# Editing a minibinder against a Lactiplantibacillus transcriptional regulator

The target was a transcriptional regulator from Lactiplantibacillus, possibly just one domain of it.

Target sequence: MKGELVVKSELNKSALAYLDDLYGEYRHLNNIIASTKIALATDYNHEVDENTSGSKSNRISRPQETIMIRYDSSPKLEFYEKVKKGIEDSLLCMTNEQKYIFKLRYDSNDYYDWETVGDIAGEKFIGKPYSHSGIYKKRYKMLELLGKKIGFC

Starting binder sequence: SRLTEEERRRRSAFSRFFVRYFDLYLAAREGRLSEEERREYERKKEEAGELFFEMQRHNRAVEERLRREAQ

The predicted pose of the binder on its target:
């Protein structure tokens, strides 16, 4: 057993792949959250219509408070909001290079693989492709940042 | 370096195209393109698909050459 070697990285391949997928969902999160809120509000309006025979005016006059309680108690919505916040917090901590890589990888018309991201970002920032190990080290640091922000590591 | 000079030149040429194309894409999203830049972006957008596959094919061929020569 090599105890000195065990002190290294805490994230395995499965955790890294999951974090990569979470960043990849970022550009869809605002739409997913908005759609989820609309679905919850539609269910509330249907439920209110069914339940408000004699006191409809009272329940109708306070729909925002009831809708906010539905939002707060939705595990699905809570998850999306937590992930969105974690990603936004990560972006605030990123260097300009990391933000460029983020946009290439996760927020472009094409889904560039990491080797291609390394070629393009390397050309932009140092005038030549990053090495394979170089871009994968940068990938690790960006994924680790998200992992720390969402309590994954 | 393990790349020949020709291979390095070609890889850099592909990458320069995509740097410019991606910078135009970002500017387009933010509404910052001039009329001339918008025309350039549309031309590059139309070219980008074929060039992407050419770049991948080139990079794969280079990796295969390097693997073969390492034997």

All structures and binding effects here were predicted rather than measured, and they could be mistaken.

## 1. S12K/R16Y

In terms of predicted binding, S12K/R16Y made the binder far inferior to the parent sequence, meaning the best design so far. Both positions faced the target's Glu123 from the binder's first helix. Lys12 replaced serine's hydrogen bond to Glu123 with a salt bridge and reached the target's Gly127 backbone. Tyr16 still rested against Glu123 but lacked arginine's salt bridge, a plausible cost, although the paired edits could not be separated.

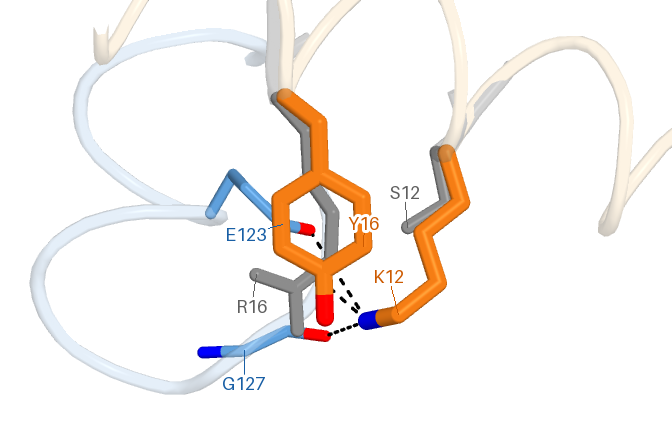
S12K/R16Y beside the target's Glu123 and Gly127, with old side chains in gray, new ones in orange and target residues in blue. Each close-up shows one of several predicted models, with close polar atoms joined by dashes; a bond that most other predictions lack is treated as absent in the text.

## 2. Y25R

Y25R, when placed in the parent sequence, shifted predicted binding very unfavorably. Tyr25, on the binder's first helix, had lain against Ser108 and Asn109 in a target loop and hydrogen-bonded to the backbone of the target's Asp107. With arginine, no reliable binding arrangement emerged. A flexible, charged chain was probably a poor substitute for the flat ring.

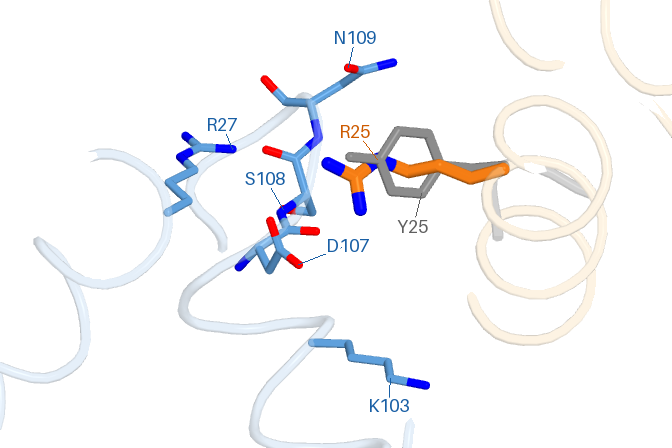
Y25R overlaid on the parent sequence's pose, near the target's Asp107, Ser108 and Asn109.

## 3. N59D

N59D sent predicted affinity down. Asn59, on the binder's second helix, had hydrogen-bonded to the target's Asp119. Aspartate is nearly the same shape, but it put a negative charge beside that acidic residue, likely trading attraction for repulsion.

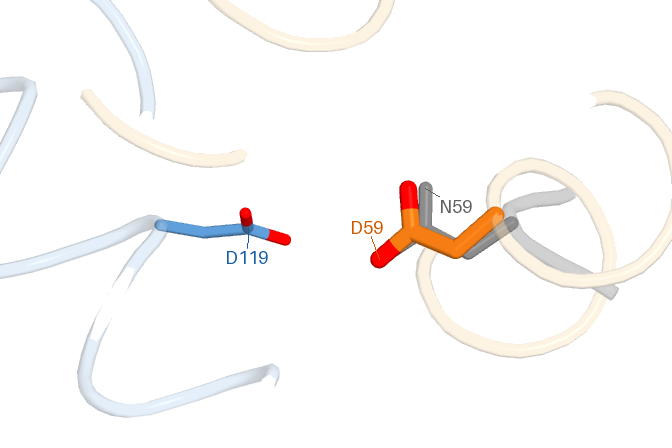
N59D next to the target's Asp119.

## 4. V19S/N59F

For the V19S/N59F variant, predicted affinity declined steeply, and the binder's placement became uncertain. Its Val19 had nestled against the target's Ile120, Glu123 and Lys124. Serine offered less nonpolar surface there, while phenylalanine at binder position 59 could not hydrogen-bond to the target's Asp119. Either edit might have contributed.

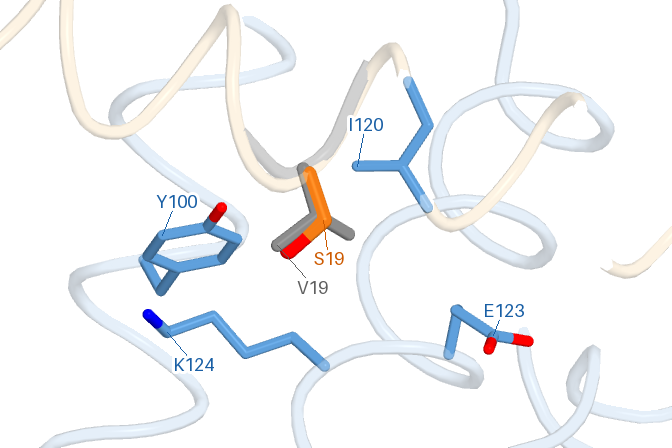
V19S overlaid on the parent sequence's pose, among the target's Ile120, Glu123 and Lys124.

## 5. F22K/Y25P

Basically, F22K/Y25P pushed predicted binding far downward, leaving no convincing complex. The binder's Phe22 had sat against the target's Tyr100, Lys103, Leu104 and Ser108, with its own Tyr25 covering the adjoining loop. The edits removed both rings. Lysine brought charge to a largely nonpolar contact, and proline tends to disrupt helices, so there were several possible causes.

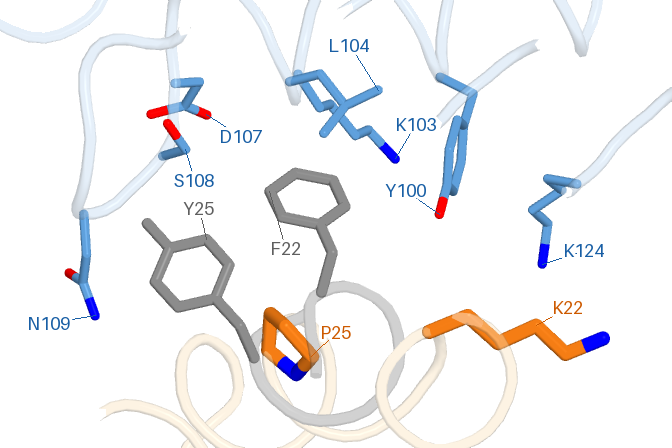
F22K/Y25P overlaid on the parent sequence's pose, facing the target's Tyr100, Lys103, Leu104, Ser108 and Asn109.

## 6. R16T

As for binding the target, R16T was predicted to leave the binder far behind the parent sequence. The binder's Arg16 had both leaned on the target's Glu123 and formed a salt bridge with it. With short, neutral threonine, no dependable pose was found. This lone edit suggested that arginine's reach and charge mattered, consistent with design 1.

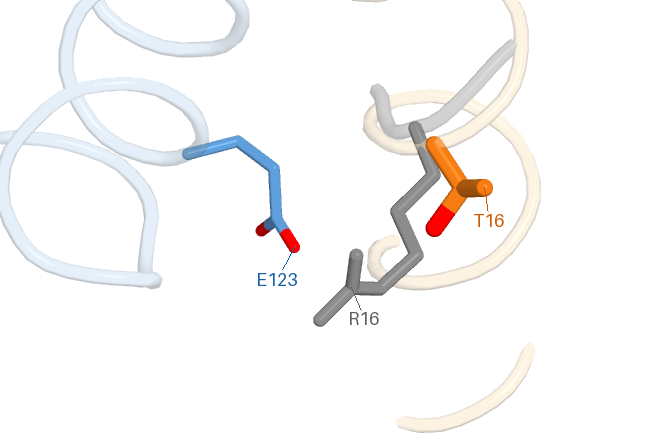
R16T overlaid on the parent sequence's pose, beside the target's Glu123.

## 7. R11K

Introducing R11K shifted predicted binding favorably. Arg11, early in the binder's first helix, had formed a salt bridge with the target's Asp119. Lysine kept it, added a bridge to the target's Glu115 and touched the target's Pro129, while the binder's Met55 gained contact with Asp119. Lysine may have placed its charge better between the acids in this setting. The edit was carried forward.

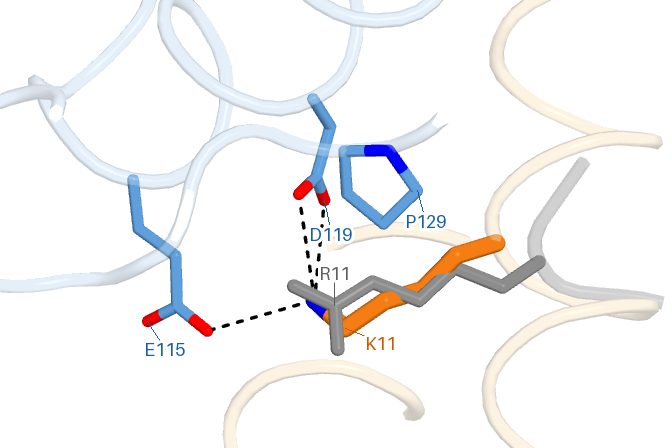
R11K with the target's Glu115, Asp119 and Pro129.

## 8. F52Y

With F52Y, predicted affinity went up. Phe52, on the binder's second helix, had packed against the target's Tyr112. Tyrosine preserved that aromatic contact and extended to the target's Thr116. The broader contact apparently outweighed the loss of a hydrogen bond from the binder's Tyr25 to the target's Asp107 backbone. F52Y joined R11K in the parent sequence.

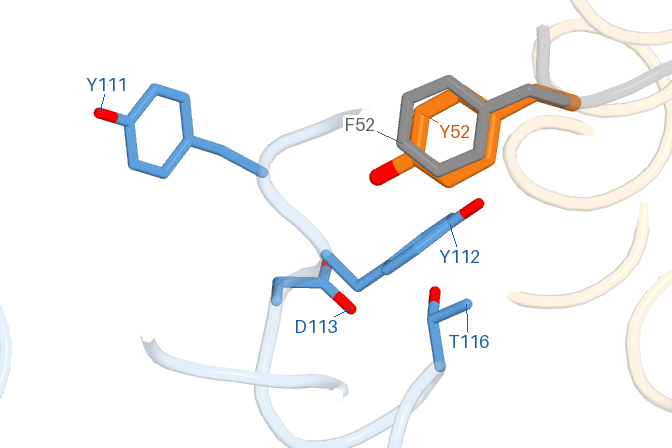
F52Y near the target's Tyr112 and Thr116.

## 9. V19I

The V19I variant's predicted affinity fell sharply. Isoleucine is only a methylene larger than valine, yet it held no consistent contact with the target, where the binder's Val19 had met Ile120, Glu123 and Lys124. The binder's Leu26 also lost touch with the target's Lys103. The site seemed too snug for even this much extra bulk.

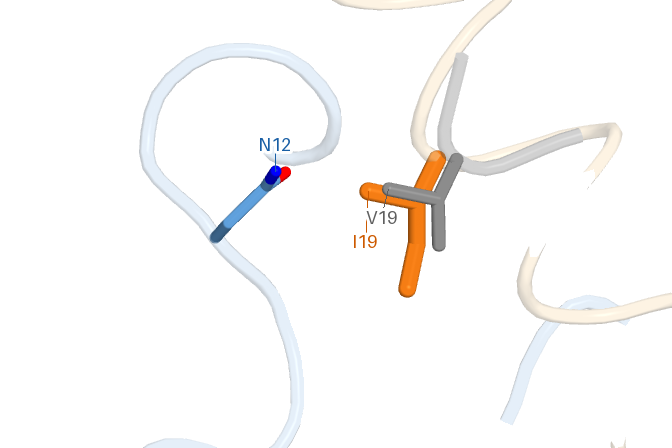
V19I near the target's Asn12, with the parent binder overlaid on the variant's pose.

## 10. R16N/D23Y

R16N/D23Y drove predicted binding far lower, and the binder found no trustworthy position. Asn16 lacked the charge that had paired with the target's Glu123. Asp23, also on the first helix, had hydrogen-bonded to the target's Tyr100 and formed a salt bridge with its Lys124, which neutral tyrosine could not reproduce. Since replacing Arg16 alone had already been costly, the effect of D23Y remained unclear.

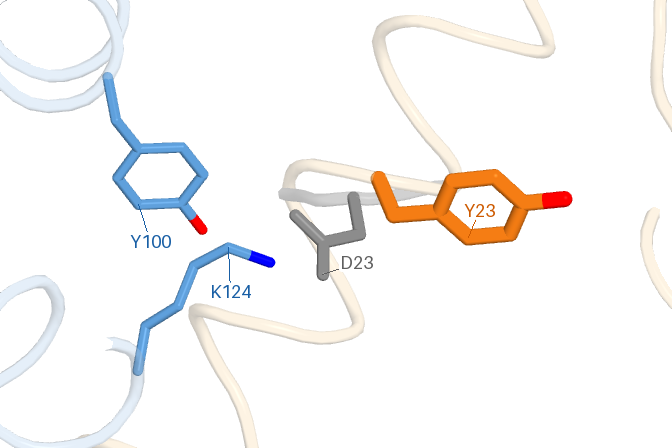
D23Y overlaid on the parent sequence's pose, by the target's Tyr100 and Lys124.

## 11. Y25H/L26I

In predicted binding, Y25H/L26I was far inferior to the parent sequence, with no well-defined complex. The binder's Tyr25 had covered the target's Ser108 and Asn109, and its Leu26 had touched the target's Lys103. Histidine has a smaller, more polar ring, and isoleucine branches closer to the backbone. Either could have spoiled the fit.

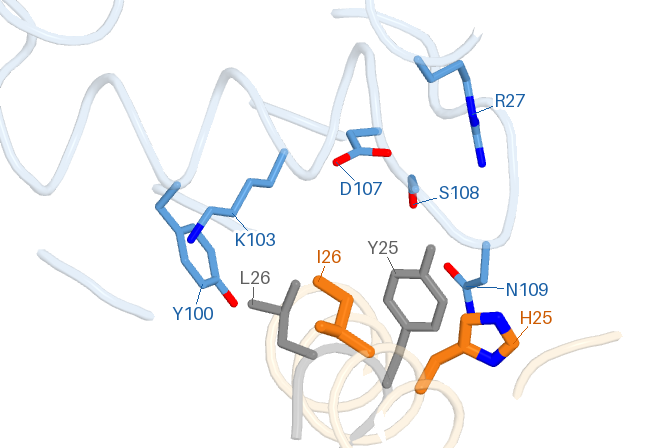
Y25H/L26I overlaid on the parent sequence's pose, near the target's Lys103, Ser108 and Asn109.

## 12. S12R/M55R

Placed in the parent sequence, S12R/M55R left predicted binding about where it was. Arg12 replaced serine's hydrogen bond to the target's Glu123 with a salt bridge and packing, and also reached the target's Pro129 and Gly127 backbone. On the second helix, Met55 had rested on the target's Thr116 and Asp119; arginine hydrogen-bonded to the former and formed a salt bridge with the latter.

However, the binder's Ser15 and Asn59 lost their hydrogen bonds to Asp119, so gains and losses may have canceled. Neither edit was kept.

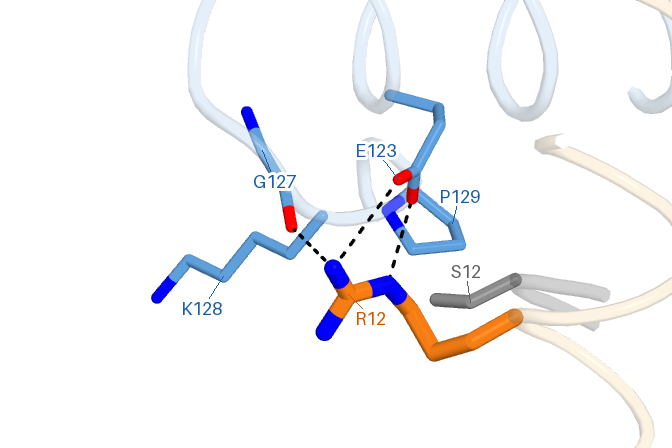
S12R alongside the target's Glu123, Gly127 and Pro129.

## 13. R29T

R29T left predicted affinity essentially flat. Arg29, late in the binder's first helix, had formed a salt bridge and a backbone hydrogen bond with the target's Asp107. Threonine made no lasting contact, but the binder's Tyr25 recovered its hydrogen bond to that backbone. This may have compensated, or the salt bridge may have been worth little. The parent sequence retained Arg29.

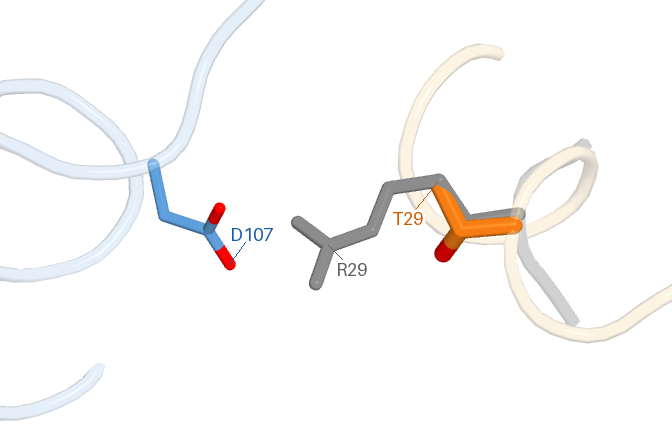
R29T opposite the target's Asp107.

## 14. V19S

For V19S alone, predicted affinity dropped steeply. The binder adopted a different pose, in which its Ser19 only grazed the target's Asn12, having left Ile120, Glu123 and Lys124. Serine was probably too small and polar to fill valine's place. This edit could therefore have been enough to account for design 4.

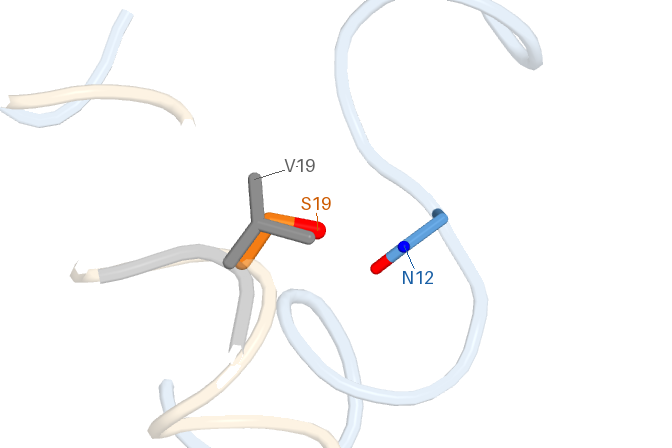
V19S near the target's Asn12, with the parent binder overlaid on the variant's pose.

## 15. F22Y/E63K

F22Y/E63K pushed predicted binding downward. The binder's Tyr22 kept phenylalanine's packing and added hydrogen bonds to the target backbone at Lys103, Leu104 and Asp107. On the second helix, Lys63 turned a like-charge encounter with the target's Glu115 into a salt bridge.

These contacts did not readily explain the decline. The binder's Phe18 did lose contact with the target's Tyr112, and burying a hydroxyl can be costly, but neither edit was tested alone.

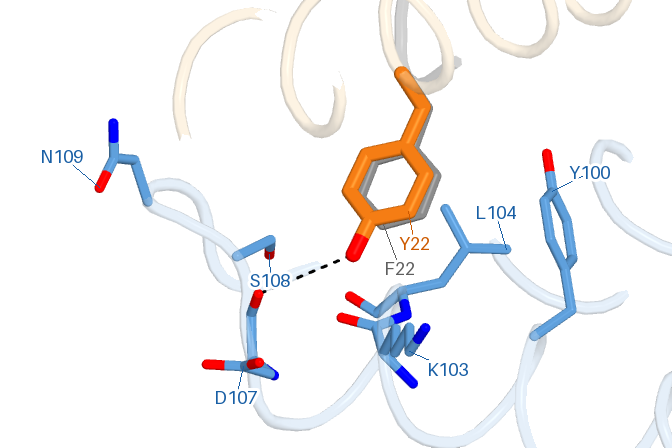
F22Y among the target's Tyr100, Lys103, Leu104, Asp107 and Ser108.

## 16. K11R/N59R

K11R/N59R was predicted to make the binder superior to the parent sequence. Where its Asn59 had hydrogen-bonded to the target's Asp119, Arg59 formed salt bridges with Asp113 and Asp119, lay against Glu115 and hydrogen-bonded to Thr116. A long, positive side chain seemed well suited to this acidic patch.

The restored Arg11 kept lysine's contacts with the target's Asp119 and Pro129 and added a hydrogen bond to its Tyr130 backbone. Nearby, the binder's Ser15 swapped a hydrogen bond for packing on Asp119, and its Met55 lost contact with that residue. The gain belonged to the pair of edits, and both were carried forward.

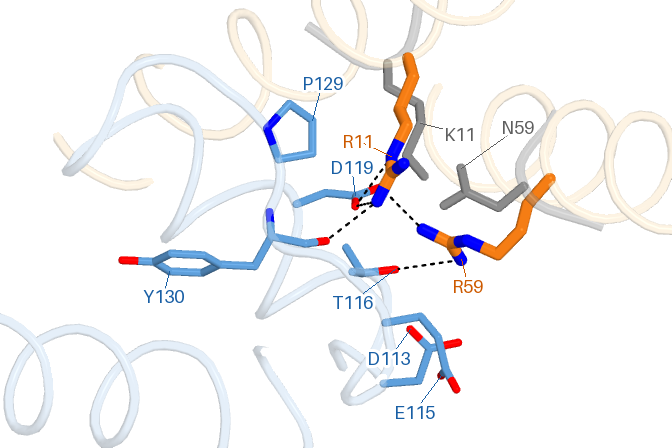
K11R/N59R with the target's Asp113, Glu115, Thr116, Asp119, Pro129 and Tyr130.

## 17. R59S

Introducing R59S shifted predicted binding unfavorably. Serine made no stable contact with the target's acidic patch. The binder's Arg11 and Ser15 also stopped packing against the target's Asp119, and Arg11 lost its hydrogen bond to the target's Tyr130. Arg59 thus appeared to contribute directly while helping to seat the first helix.

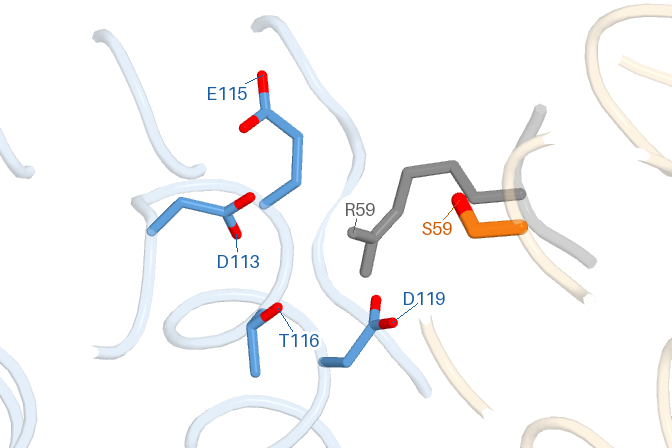
R59S facing the target's Asp113, Glu115, Thr116 and Asp119.

## 18. V19W

With V19W, predicted affinity plunged. The binder moved to another pose, its Trp19 lying against the target's Val6, Leu11 and Ala15 instead of Ile120, Glu123 and Lys124. The large ring presumably could not fit the original site, and its new hydrophobic contacts did not make up for leaving.

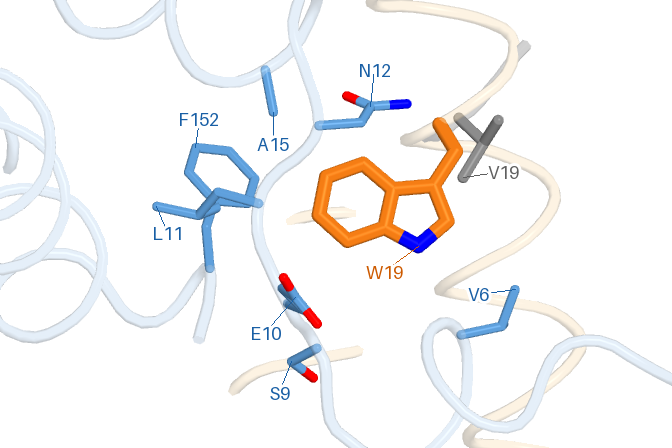
V19W by the target's Val6, Leu11 and Ala15, with the parent binder overlaid on the variant's pose.

## What the predictions favored

Design 16 was the best overall, with a confidently modelled interface and far better predicted binding than the start. Because position 11 had returned to arginine, its net edits were F52Y/N59R.

Final binder sequence: SRLTEEERRRRSAFSRFFVRYFDLYLAAREGRLSEEERREYERKKEEAGELYFEMQRHRRAVEERLRREAQ

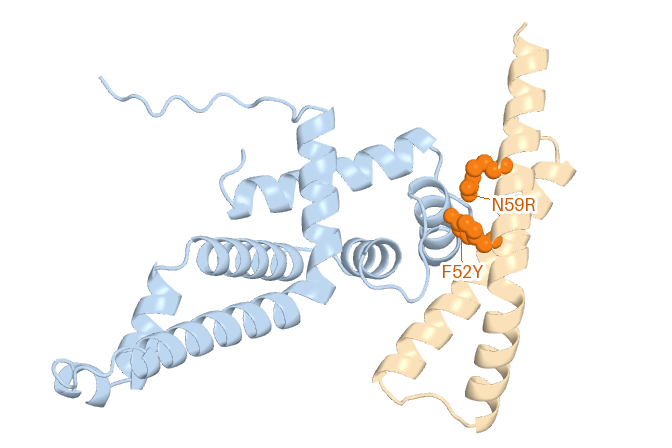
The final complex, with the target in pale blue, the binder in pale orange and the side chains changed by F52Y/N59R as orange spheres.

On the binder's first helix, the predictions favored valine at position 19, against the target's Ile120, Glu123 and Lys124; smaller and larger replacements both fared badly. They also favored Arg16 opposite the target's Glu123 and Tyr25 over its Ser108 and Asn109. The binder's Phe22, Asp23 and Leu26 engaged the target around Tyr100 and looked worth keeping, though they were only edited in pairs. Binder position 11 accommodated either lysine or arginine near the target's Asp119, while Arg29 appeared dispensable.

On the second helix, the predictions favored Tyr52 across the target's Tyr112 and Thr116, and a long, positive Arg59 reaching its Asp113 and Asp119. They argued against an acidic or short side chain at binder position 59, against resizing Val19, and against giving up Arg16's charge or Tyr25's ring. Extra salt bridges and hydrogen bonds did not guarantee better predicted binding, particularly when existing contacts were lost along the way.